The target is a putative quinol monooxygenase from Plasticicumulans sp.

Target sequence: MLTVIARIEARPEFAACLKQAMLALLAPTRAEPGCLAYELLESSDDPALIFFHERWADRDALEAHWQSAHLLAYRDATKGWIDRRELTVLRPVEP

Starting nanobody (VHH), numbered sequentially along the chain: QVQLQESGGGLVQTGGSLRLSCKASGRTSNVLSMAWSRQAPGKQREFVASIDLKDGTTYYSGSVKGRFTVSRDNAKETVYLQMNDLKPEDSAVYYCAAPELRISGLDFKPSIYWGRGTQVTVSS

Here is the predicted structure of the unmutated complex.
Amino acid sequence: MLTVIARIEARPEFAACLKQAMLALLAPTRAEPGCLAYELLESSDDPALIFFHERWADRDALEAHWQSAHLLAYRDATKGWIDRRELTVLRPVEP
Amino acid sequence: QVQLQESGGGLVQTGGSLRLSCKASGRTSNVLSMAWSRQAPGKQREFVASIDLKDGTTYYSGSVKGRFTVSRDNAKETVYLQMNDLKPEDSAVYYCAAPELRISGLDFKPSIYWGRGTQVTVSS
């Protein structure tokens, strides 16, 4: 099981449009095989700072997601609206 | 399709205030925010402030934060920029912008509309 934190810094004039495009990703992503959770979050202090918080069954599911038609269409349409994107793939630290 | 009309520009002394208005008209149903940008002679257009038309969230460039306030009147389809403590470096043509996004399945159609601009001149 993998957790993904995607940190996105929006260009502020496009933040509303970007969030609408991000919202459109939720249903198709949650329907993907191996998607365990997919949440869109924004910073409570900086609304141009937006996060996806994701859980995936395994790496194969995550890599299939990165090649999905809905994600690729989203990335193509919104790349000019994002100042910085940083992705971190994580696994649980066990007790 | 969307027309934007700025008003309220003019000449003001350093330390003074101005209030700009931007009225949107036409087919505005897919306009999600309105923004102010400015362009001084010989410089690139730069972001100033924006407001999300649904929830009222505001954004400011670092150079104007604390001095400028963006606000909206959704019933009048108008956005305002209150500019206080004006400095000579604030002199520019101020443009209103309206980004929009249309989504149909996997088809994302972004566009942006611009006003004609209003001149702000801050004298020393």
């Amino acid at each position: 099981m993998l957790t993904v934190i995607a940190r996105i810094e929006a260009r502020p004039e496009f933040a509303a449009c970007l969030k609408q495009a991000m919202l459109a990703l939720l249903a198709p992503t949650r329907a993907e095989p191996g998607c365990l959770a997919y949440e869109l979050l924004e910073s409570s202090d900086d609304p141009a700072l937006i996060f996806f918080h994701e859980r995936w069954a395994d790496r194969d599911a995550l890599e299939a997601h990165w090649q999905s038609a809905h994600l690729l269409a989203y990335r193509d349409a919104t790349k000019g609206w994002i100042d910085r994107r940083e992705l971190t793939v994580l696994r649980p630290v066990e007790p | 399709q969307v027309q934007l009309q700025e008003s309220g520009g003019g000449l003001v002394q350093t330390g003074g205030s101005l209030r700009l208005s931007c009225k949107a008209s036409g087919r505005t149903s897919n306009v999600l925010s309105m923004a102010w940008s400015r362009q001084a002679p010989g410089k690139q257009r730069e972001f100033v402030a924006s407001i999300d038309l649904k929830d009222g969230t505001t954004y400011y460039s670092g150079s104007v934060k604390g001095r400028f306030t963006v606000s909206r009147d959704n019933a009048k389809e108008t956005v305002y920029l209150q500019m206080n403590d004006l400095k000579p470096e604030d002199s520019a043509v101020y443009y209103c912008a309206a980004p929009e996004l249309r989504i149909s399945g996997l088809d994302f159609k972004p566009s942006i509309y611009w006003g004609r601009g209003t001149q702000v001149t801050v004298s020393s």

Nothing here is measured in a lab: the structures come from a prediction model, and each outcome from how it scores the interface.

The first round swaps binder leucine 106 to phenylalanine, in CDR3, and scores about level with the starting design, which remains the reference, the best design so far. Leu106 rests against Ala69 and His70 on a target helix. The larger ring keeps His70 but trades Ala69 for the target's Pro28, so it seems to exchange one nonpolar contact for another of similar worth.

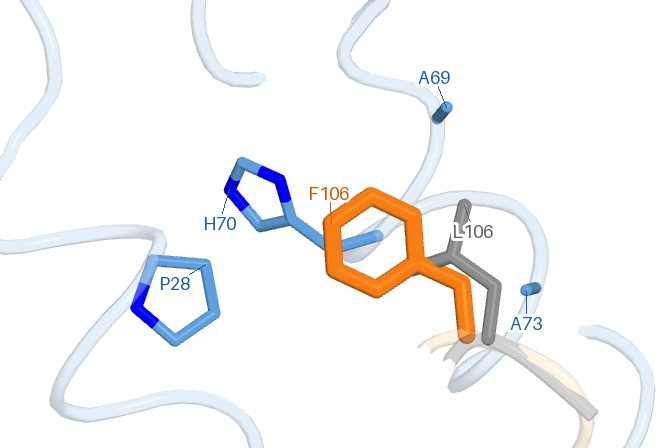
Leucine 106 to phenylalanine, with the old side chain gray, the new one orange and target Pro28, Ala69, His70 and Ala73 blue. The close-ups each come from a single predicted structure, whose polar contacts are dashed; the description keeps to bonds found in a majority of the models.

Changing phenylalanine 108 to glycine, in the same binder loop, scores far below the reference. Phe108 lies across the target's Ala21, Ala24, Ala73, Tyr74 and Ala77, where short alanine side chains leave room for a broad ring. With glycine, the model cannot place the nanobody reliably, which suggests that covering this hydrophobic patch anchors the complex. Phe108 stays.

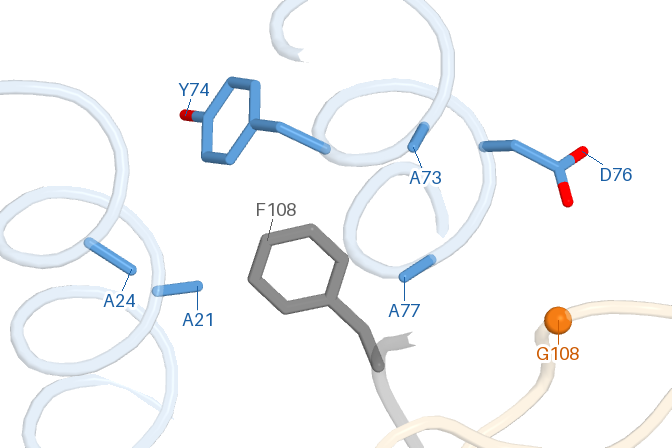
Phenylalanine 108 to glycine, overlaid on the reference pose near target Ala21, Ala24, Ala73, Tyr74 and Ala77.

Round three pairs serine 50 to arginine, in CDR2, with proline 99 to valine, in CDR3, and falls far below the reference. Ser50 hydrogen bonds to the backbone of the target's Pro12, and Pro99 touches the target's Phe14. The variant has no dependable pose, so its contacts cannot show which swap is responsible. Neither is kept.

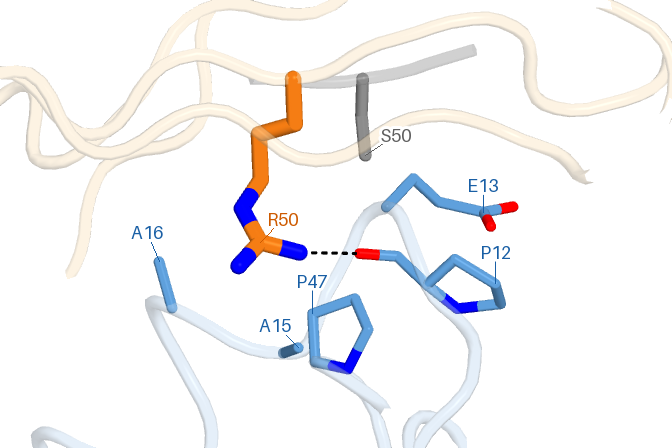
Serine 50 to arginine, beside target Pro12, Glu13, Ala15, Ala16 and Pro47.

On its own, proline 99 to valine scores about the same as the reference and is not adopted. Valine meets the target's Cys17 in place of Phe14, and the hydrogen bond from binder Ser33 to the backbone of target Glu13 disappears at no evident cost. This points to Arg50 as the problem in the previous pair, perhaps because a long, charged side chain cannot fit where serine sits close to the target backbone.

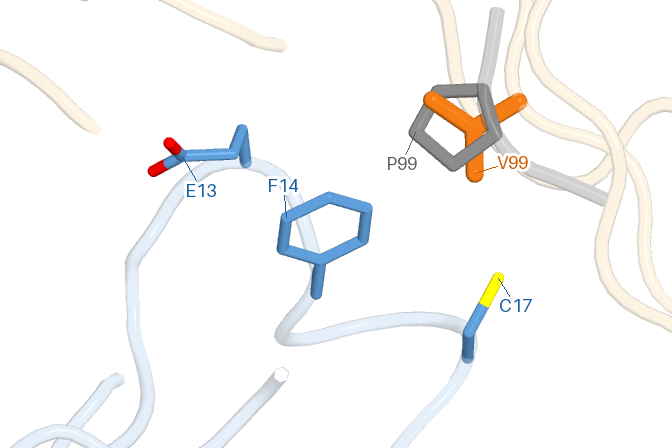
Proline 99 to valine, with target Glu13, Phe14 and Cys17.

Swapping proline 110 to leucine, in CDR3, scores above the reference and replaces it. Proline touches only the target's Trp81, whereas leucine reaches Phe14 as well. A longer aliphatic side chain plausibly fills the space by these aromatic rings better. Neighbouring contacts also adjust: binder Pro99 moves from target Phe14 to Cys17, Leu106 gains target Ala73, and Phe108 loses target Ala24.

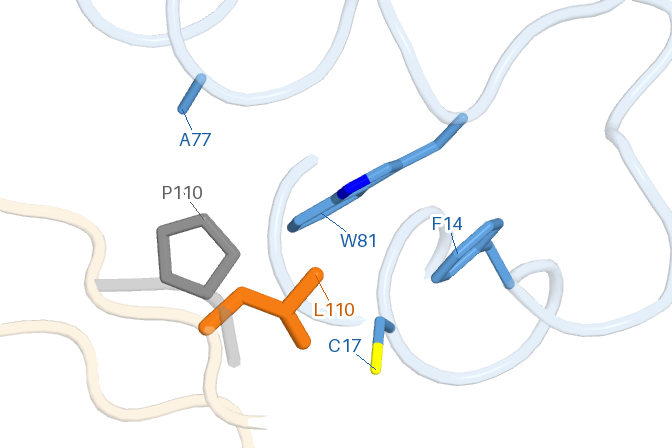
Proline 110 to leucine, among target Phe14, Cys17, Ala77 and Trp81.

With Leu110 in place, round six changes leucine 32 to valine, in CDR1, and comes out above the reference. In that reference Leu32 contacts only the target's Gln20, while valine sits against Ala16, Cys17 and Gln20. The shorter side chain may let the loop settle more snugly on this helix. Binder Asp55 also gains a salt bridge with target Lys19, although Leu101 and Ile103 in CDR3 let go of Gln20. Val32 is carried forward.

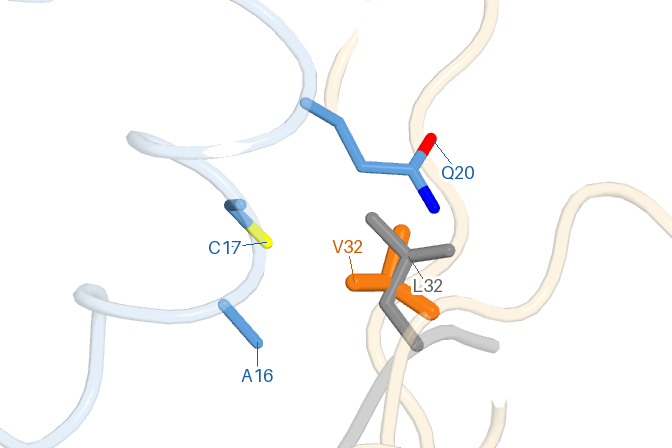
Leucine 32 to valine, facing target Ala16, Cys17 and Gln20.

In CDR2, tyrosine 59 to threonine scores far below the reference. The tyrosine spans the target's Ala15 and its loop residues Pro47 and Ala48. Threonine keeps Pro47, and both touches target Pro12 and hydrogen bonds to its backbone, but that apparently cannot replace the ring's broad coverage. Elsewhere, binder Asp52 gains a salt bridge with target Lys19, while Asp55 approaches the like-charged target Glu42. Tyr59 is retained.

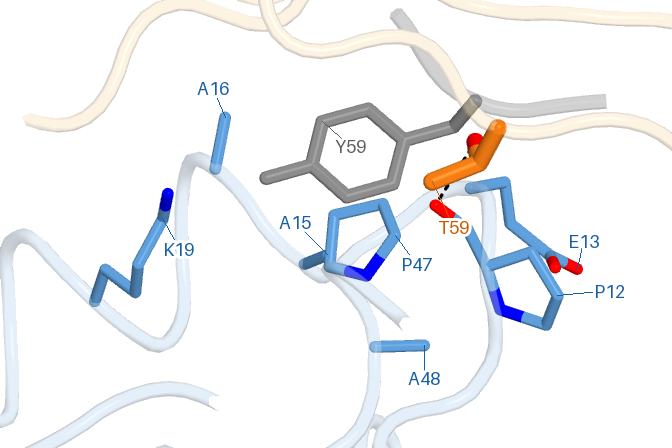
Tyrosine 59 to threonine, near target Pro12, Ala15, Lys19, Pro47 and Ala48.

Round eight takes aspartate 55 to asparagine, also in CDR2, and the score hardly moves. The neutral amide gives up the salt bridge with target Lys19 and finds no lasting contact in its place. The bridge therefore seems to contribute little, as is common when water competes for both charges. The reference keeps Asp55.

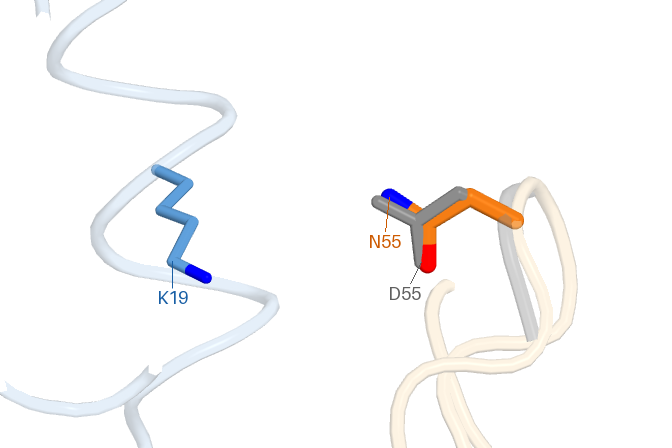
Aspartate 55 to asparagine, with target Lys19.

Made together, the binder swaps valine 32 to isoleucine and leucine 106 to isoleucine score below the reference, and both are set aside. Ile32 touches the target's Ala16, Cys17 and Gln20 just as valine does, while Ile106 holds target His70 and Ala73 but loses Ala69. Binder Leu101 and Ile103 regain Gln20. Extra bulk at 32 or altered branching at 106 could explain the drop, and this round cannot separate them.

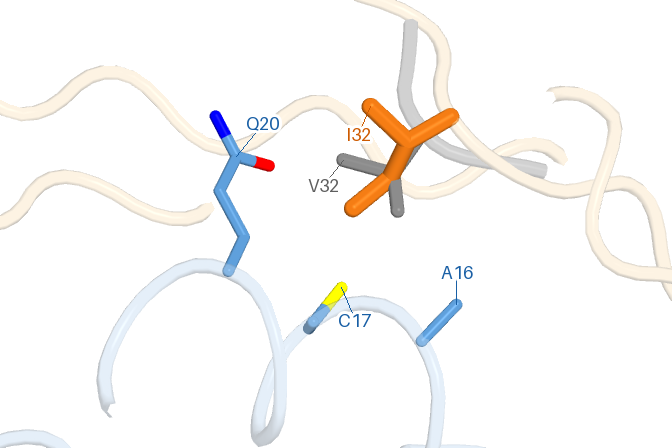
Valine 32 to isoleucine, against target Ala16, Cys17 and Gln20.

Round ten combines phenylalanine 108 to histidine with leucine 110 to arginine, in CDR3, and lands far below the reference. His108 keeps the target's Ala73 and Ala77 but loses Ala21 and Tyr74. Arg110 stays on target Trp81 and hydrogen bonds to the backbone of Ala77 and Lys79, but leaves Phe14. The nanobody also shifts on the target and sheds other contacts. Polar side chains probably suit this hydrophobic surface poorly, though the loss cannot be assigned to either swap. The reference is unchanged.

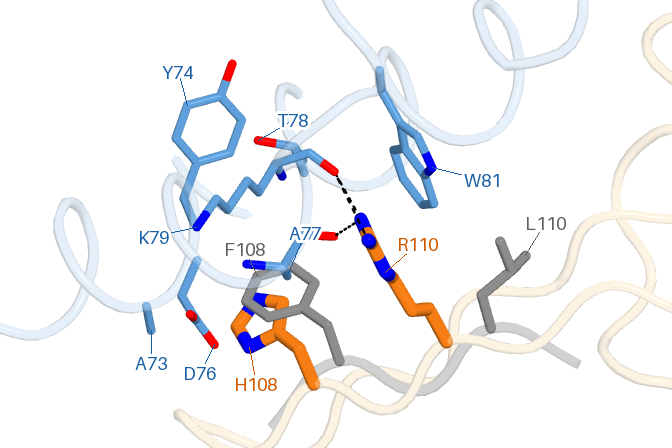
Phenylalanine 108 to histidine and leucine 110 to arginine, with target Ala73, Tyr74, Ala77, Lys79 and Trp81.

Threonine 58 to phenylalanine, in CDR2, together with proline 99 to phenylalanine, in CDR3, scores above the reference, and both are carried forward. Position 58 only grazes the target's Pro47 before and after. Pro99 touches just target Cys17, whereas Phe99 spreads over Glu13, Phe14 and Cys17. Binder Asp52 also gains a salt bridge with target Lys19, and Asp55 comes near target Glu42. The contacts make position 99 the likelier source of the gain, but a paired swap cannot establish that.

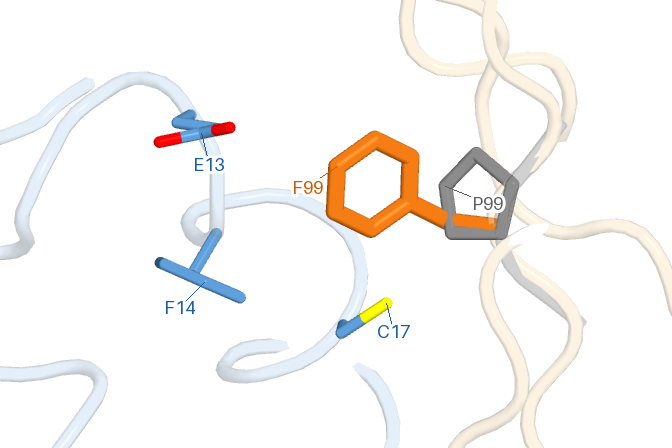
Proline 99 to phenylalanine, beside target Glu13, Phe14 and Cys17.

Round twelve changes binder phenylalanine 99 to threonine and scores below the new reference. The small, polar side chain gives up the target's Glu13 and Phe14 and only brushes Cys17. Nearby, binder Leu101 loses target Trp81, and Leu110 moves from Phe14 to Cys17. The ring, which stays, appears both to cover the helix and to support the packing of its CDR3 neighbours.

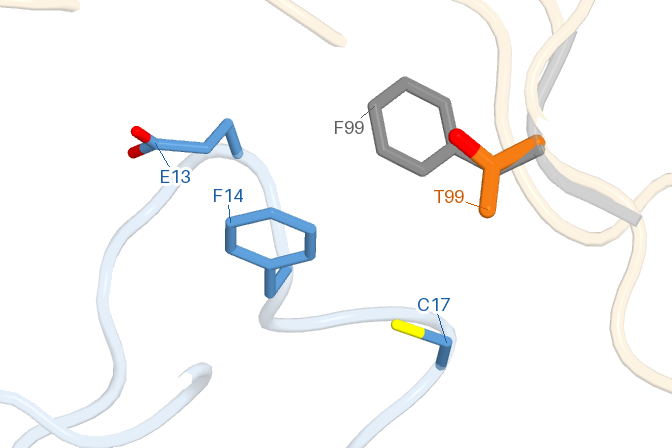
Phenylalanine 99 to threonine, with target Glu13, Phe14 and Cys17.

At the same position, phenylalanine 99 to tyrosine roughly ties with the reference. Tyrosine covers the target's Glu13, Phe14 and Cys17 as before, and adds a hydrogen bond to Glu13 that brings no clear benefit. Since valine earlier does no better than proline, and threonine trails phenylalanine, the useful feature seems to be the aromatic ring. Phe99 remains.

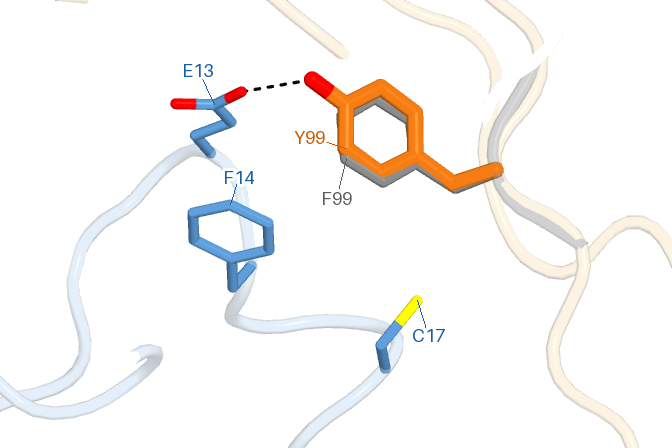
Phenylalanine 99 to tyrosine, facing target Glu13, Phe14 and Cys17.

Swapping binder phenylalanine 58 to leucine leaves the score essentially unchanged, so the reference stands. Either side chain only skims the target's Pro47, and the close approach of binder Asp55 to target Glu42 goes away without apparent reward. A ring is evidently unnecessary at 58, which fits the view that position 99 supplies the gain in round eleven.

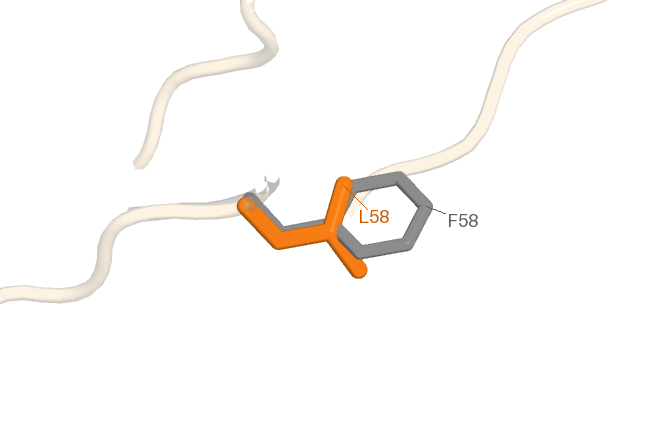
Phenylalanine 58 to leucine, with no target residue near enough to draw.

Round fifteen, aspartate 52 to tyrosine in CDR2, scores on a par with the reference. Aspartate touches the target's Ala16 and forms a salt bridge with Lys19. Tyrosine lies along Ala16, Lys19 and Gln20 and hydrogen bonds to Gln20, while binder Tyr59 gains Ala16 and binder Leu101 gains Gln20. The added contacts may simply offset the lost charge pair, or the position may matter little. Asp52 is kept.

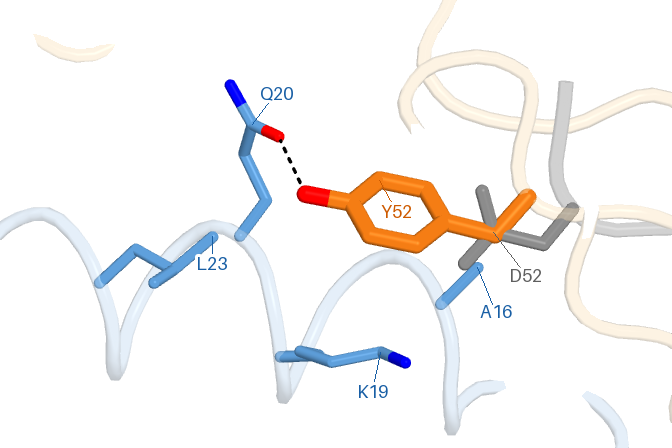
Aspartate 52 to tyrosine, near target Ala16, Lys19, Gln20 and Leu23.

Binder phenylalanine 108 to glycine, now made on the current reference, scores below it and is not kept. The ring's contacts with target Ala21, Ala73 and Tyr74 vanish, leaving only a faint touch on Ala77. The penalty is smaller than in round two, and this time the model still places the nanobody, possibly because the swaps adopted since then help hold it in position.

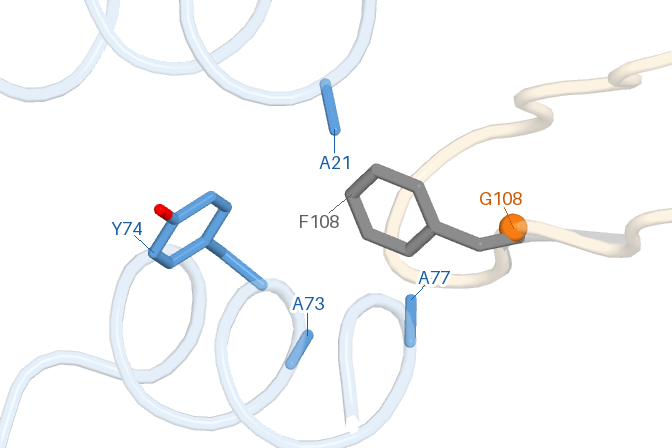
Phenylalanine 108 to glycine, among target Ala21, Ala73, Tyr74 and Ala77.

In CDR3, leucine 101 to tryptophan plus leucine 106 to isoleucine scores far below the reference, and neither is adopted. Trp101 keeps leucine's contacts with the target's Cys17 and Trp81, adds Gln20 and Ala21, and hydrogen bonds to the Cys17 backbone. Ile106 again loses target Ala69, and binder Val32 loses target Ala16. These contacts do not readily explain so large a fall. The indole may crowd the interface, but Ile106 also appears in an earlier losing pair, and neither swap is tested alone.

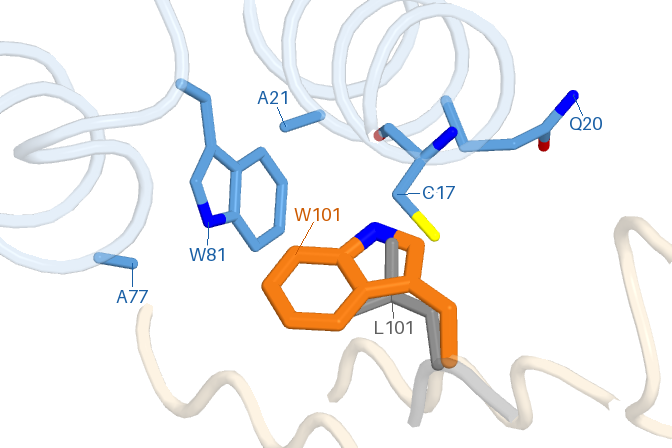
Leucine 101 to tryptophan, with target Cys17, Gln20, Ala21, Ala77 and Trp81.

Changing serine 33 to arginine, in CDR1, puts the design far below the reference. Serine makes only glancing contact with the target's Ala16, yet with arginine the model finds no convincing placement for the nanobody. The likely reason is that there is too little room for a long, charged side chain, as suspected at position 50. Ser33 stays.

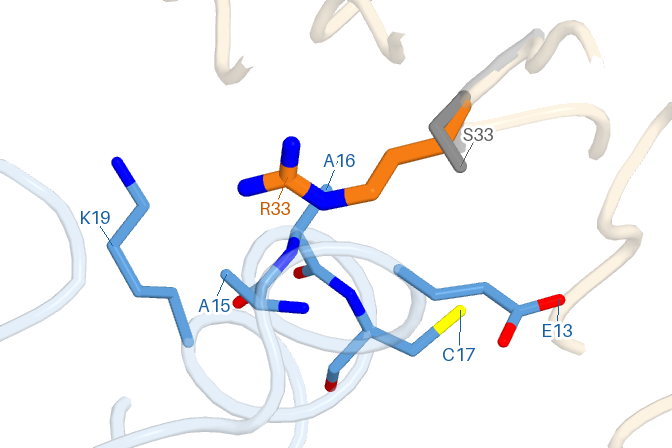
Serine 33 to arginine, overlaid on the reference pose near target Glu13, Ala15, Ala16, Cys17 and Lys19.

The best design overall is the one from round eleven, carrying leucine 32 to valine, threonine 58 to phenylalanine, proline 99 to phenylalanine and proline 110 to leucine. It scores far above the starting nanobody, and its interface is predicted with confidence.

Final sequence: QVQLQESGGGLVQTGGSLRLSCKASGRTSNVVSMAWSRQAPGKQREFVASIDLKDGTFYYSGSVKGRFTVSRDNAKETVYLQMNDLKPEDSAVYYCAAFELRISGLDFKLSIYWGRGTQVTVSS

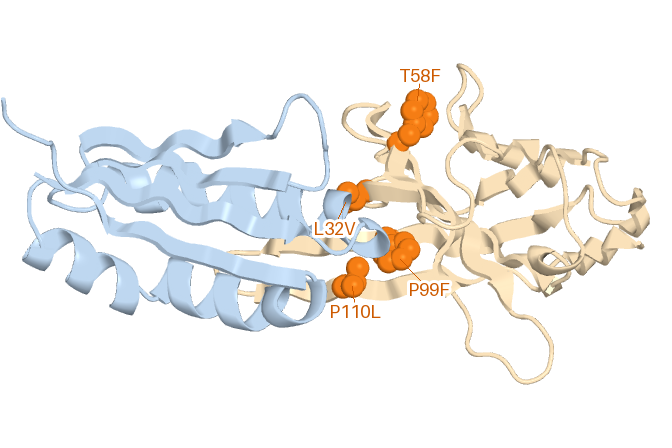
The whole final complex, with the target pale blue, the binder pale orange and the side chains that differ from the start as orange spheres.

For this target, the predictions favor a binder that covers its helical face with well-fitted hydrophobic side chains. In CDR3, that means phenylalanine at 108 over the target's Ala21, Ala73, Tyr74 and Ala77, phenylalanine or tyrosine at 99 over Glu13, Phe14 and Cys17, and leucine at 110 against Phe14 and Trp81. Outside that loop, they favor a compact valine at 32 against target Ala16, Cys17 and Gln20, and tyrosine at 59 reaching the target's Pro47 and Ala48. Leucine is the best supported choice at binder position 101, and either leucine or phenylalanine serves at 106.

Binder positions 52, 55 and 58 tolerate the swaps tried, and neither salt bridge to target Lys19 looks essential to predicted binding. The predictions argue against removing the rings at 59, 99 or 108, and against arginine in place of the small serines at 33 and, by inference, 50. Polar residues at 108 and 110, tryptophan at 101 and isoleucine at 32 or 106 also deserve caution, although that evidence comes only from paired swaps. No swap that adds a hydrogen bond from the new residue scores above its reference, so shape and nonpolar coverage appear to be the better guides on this surface.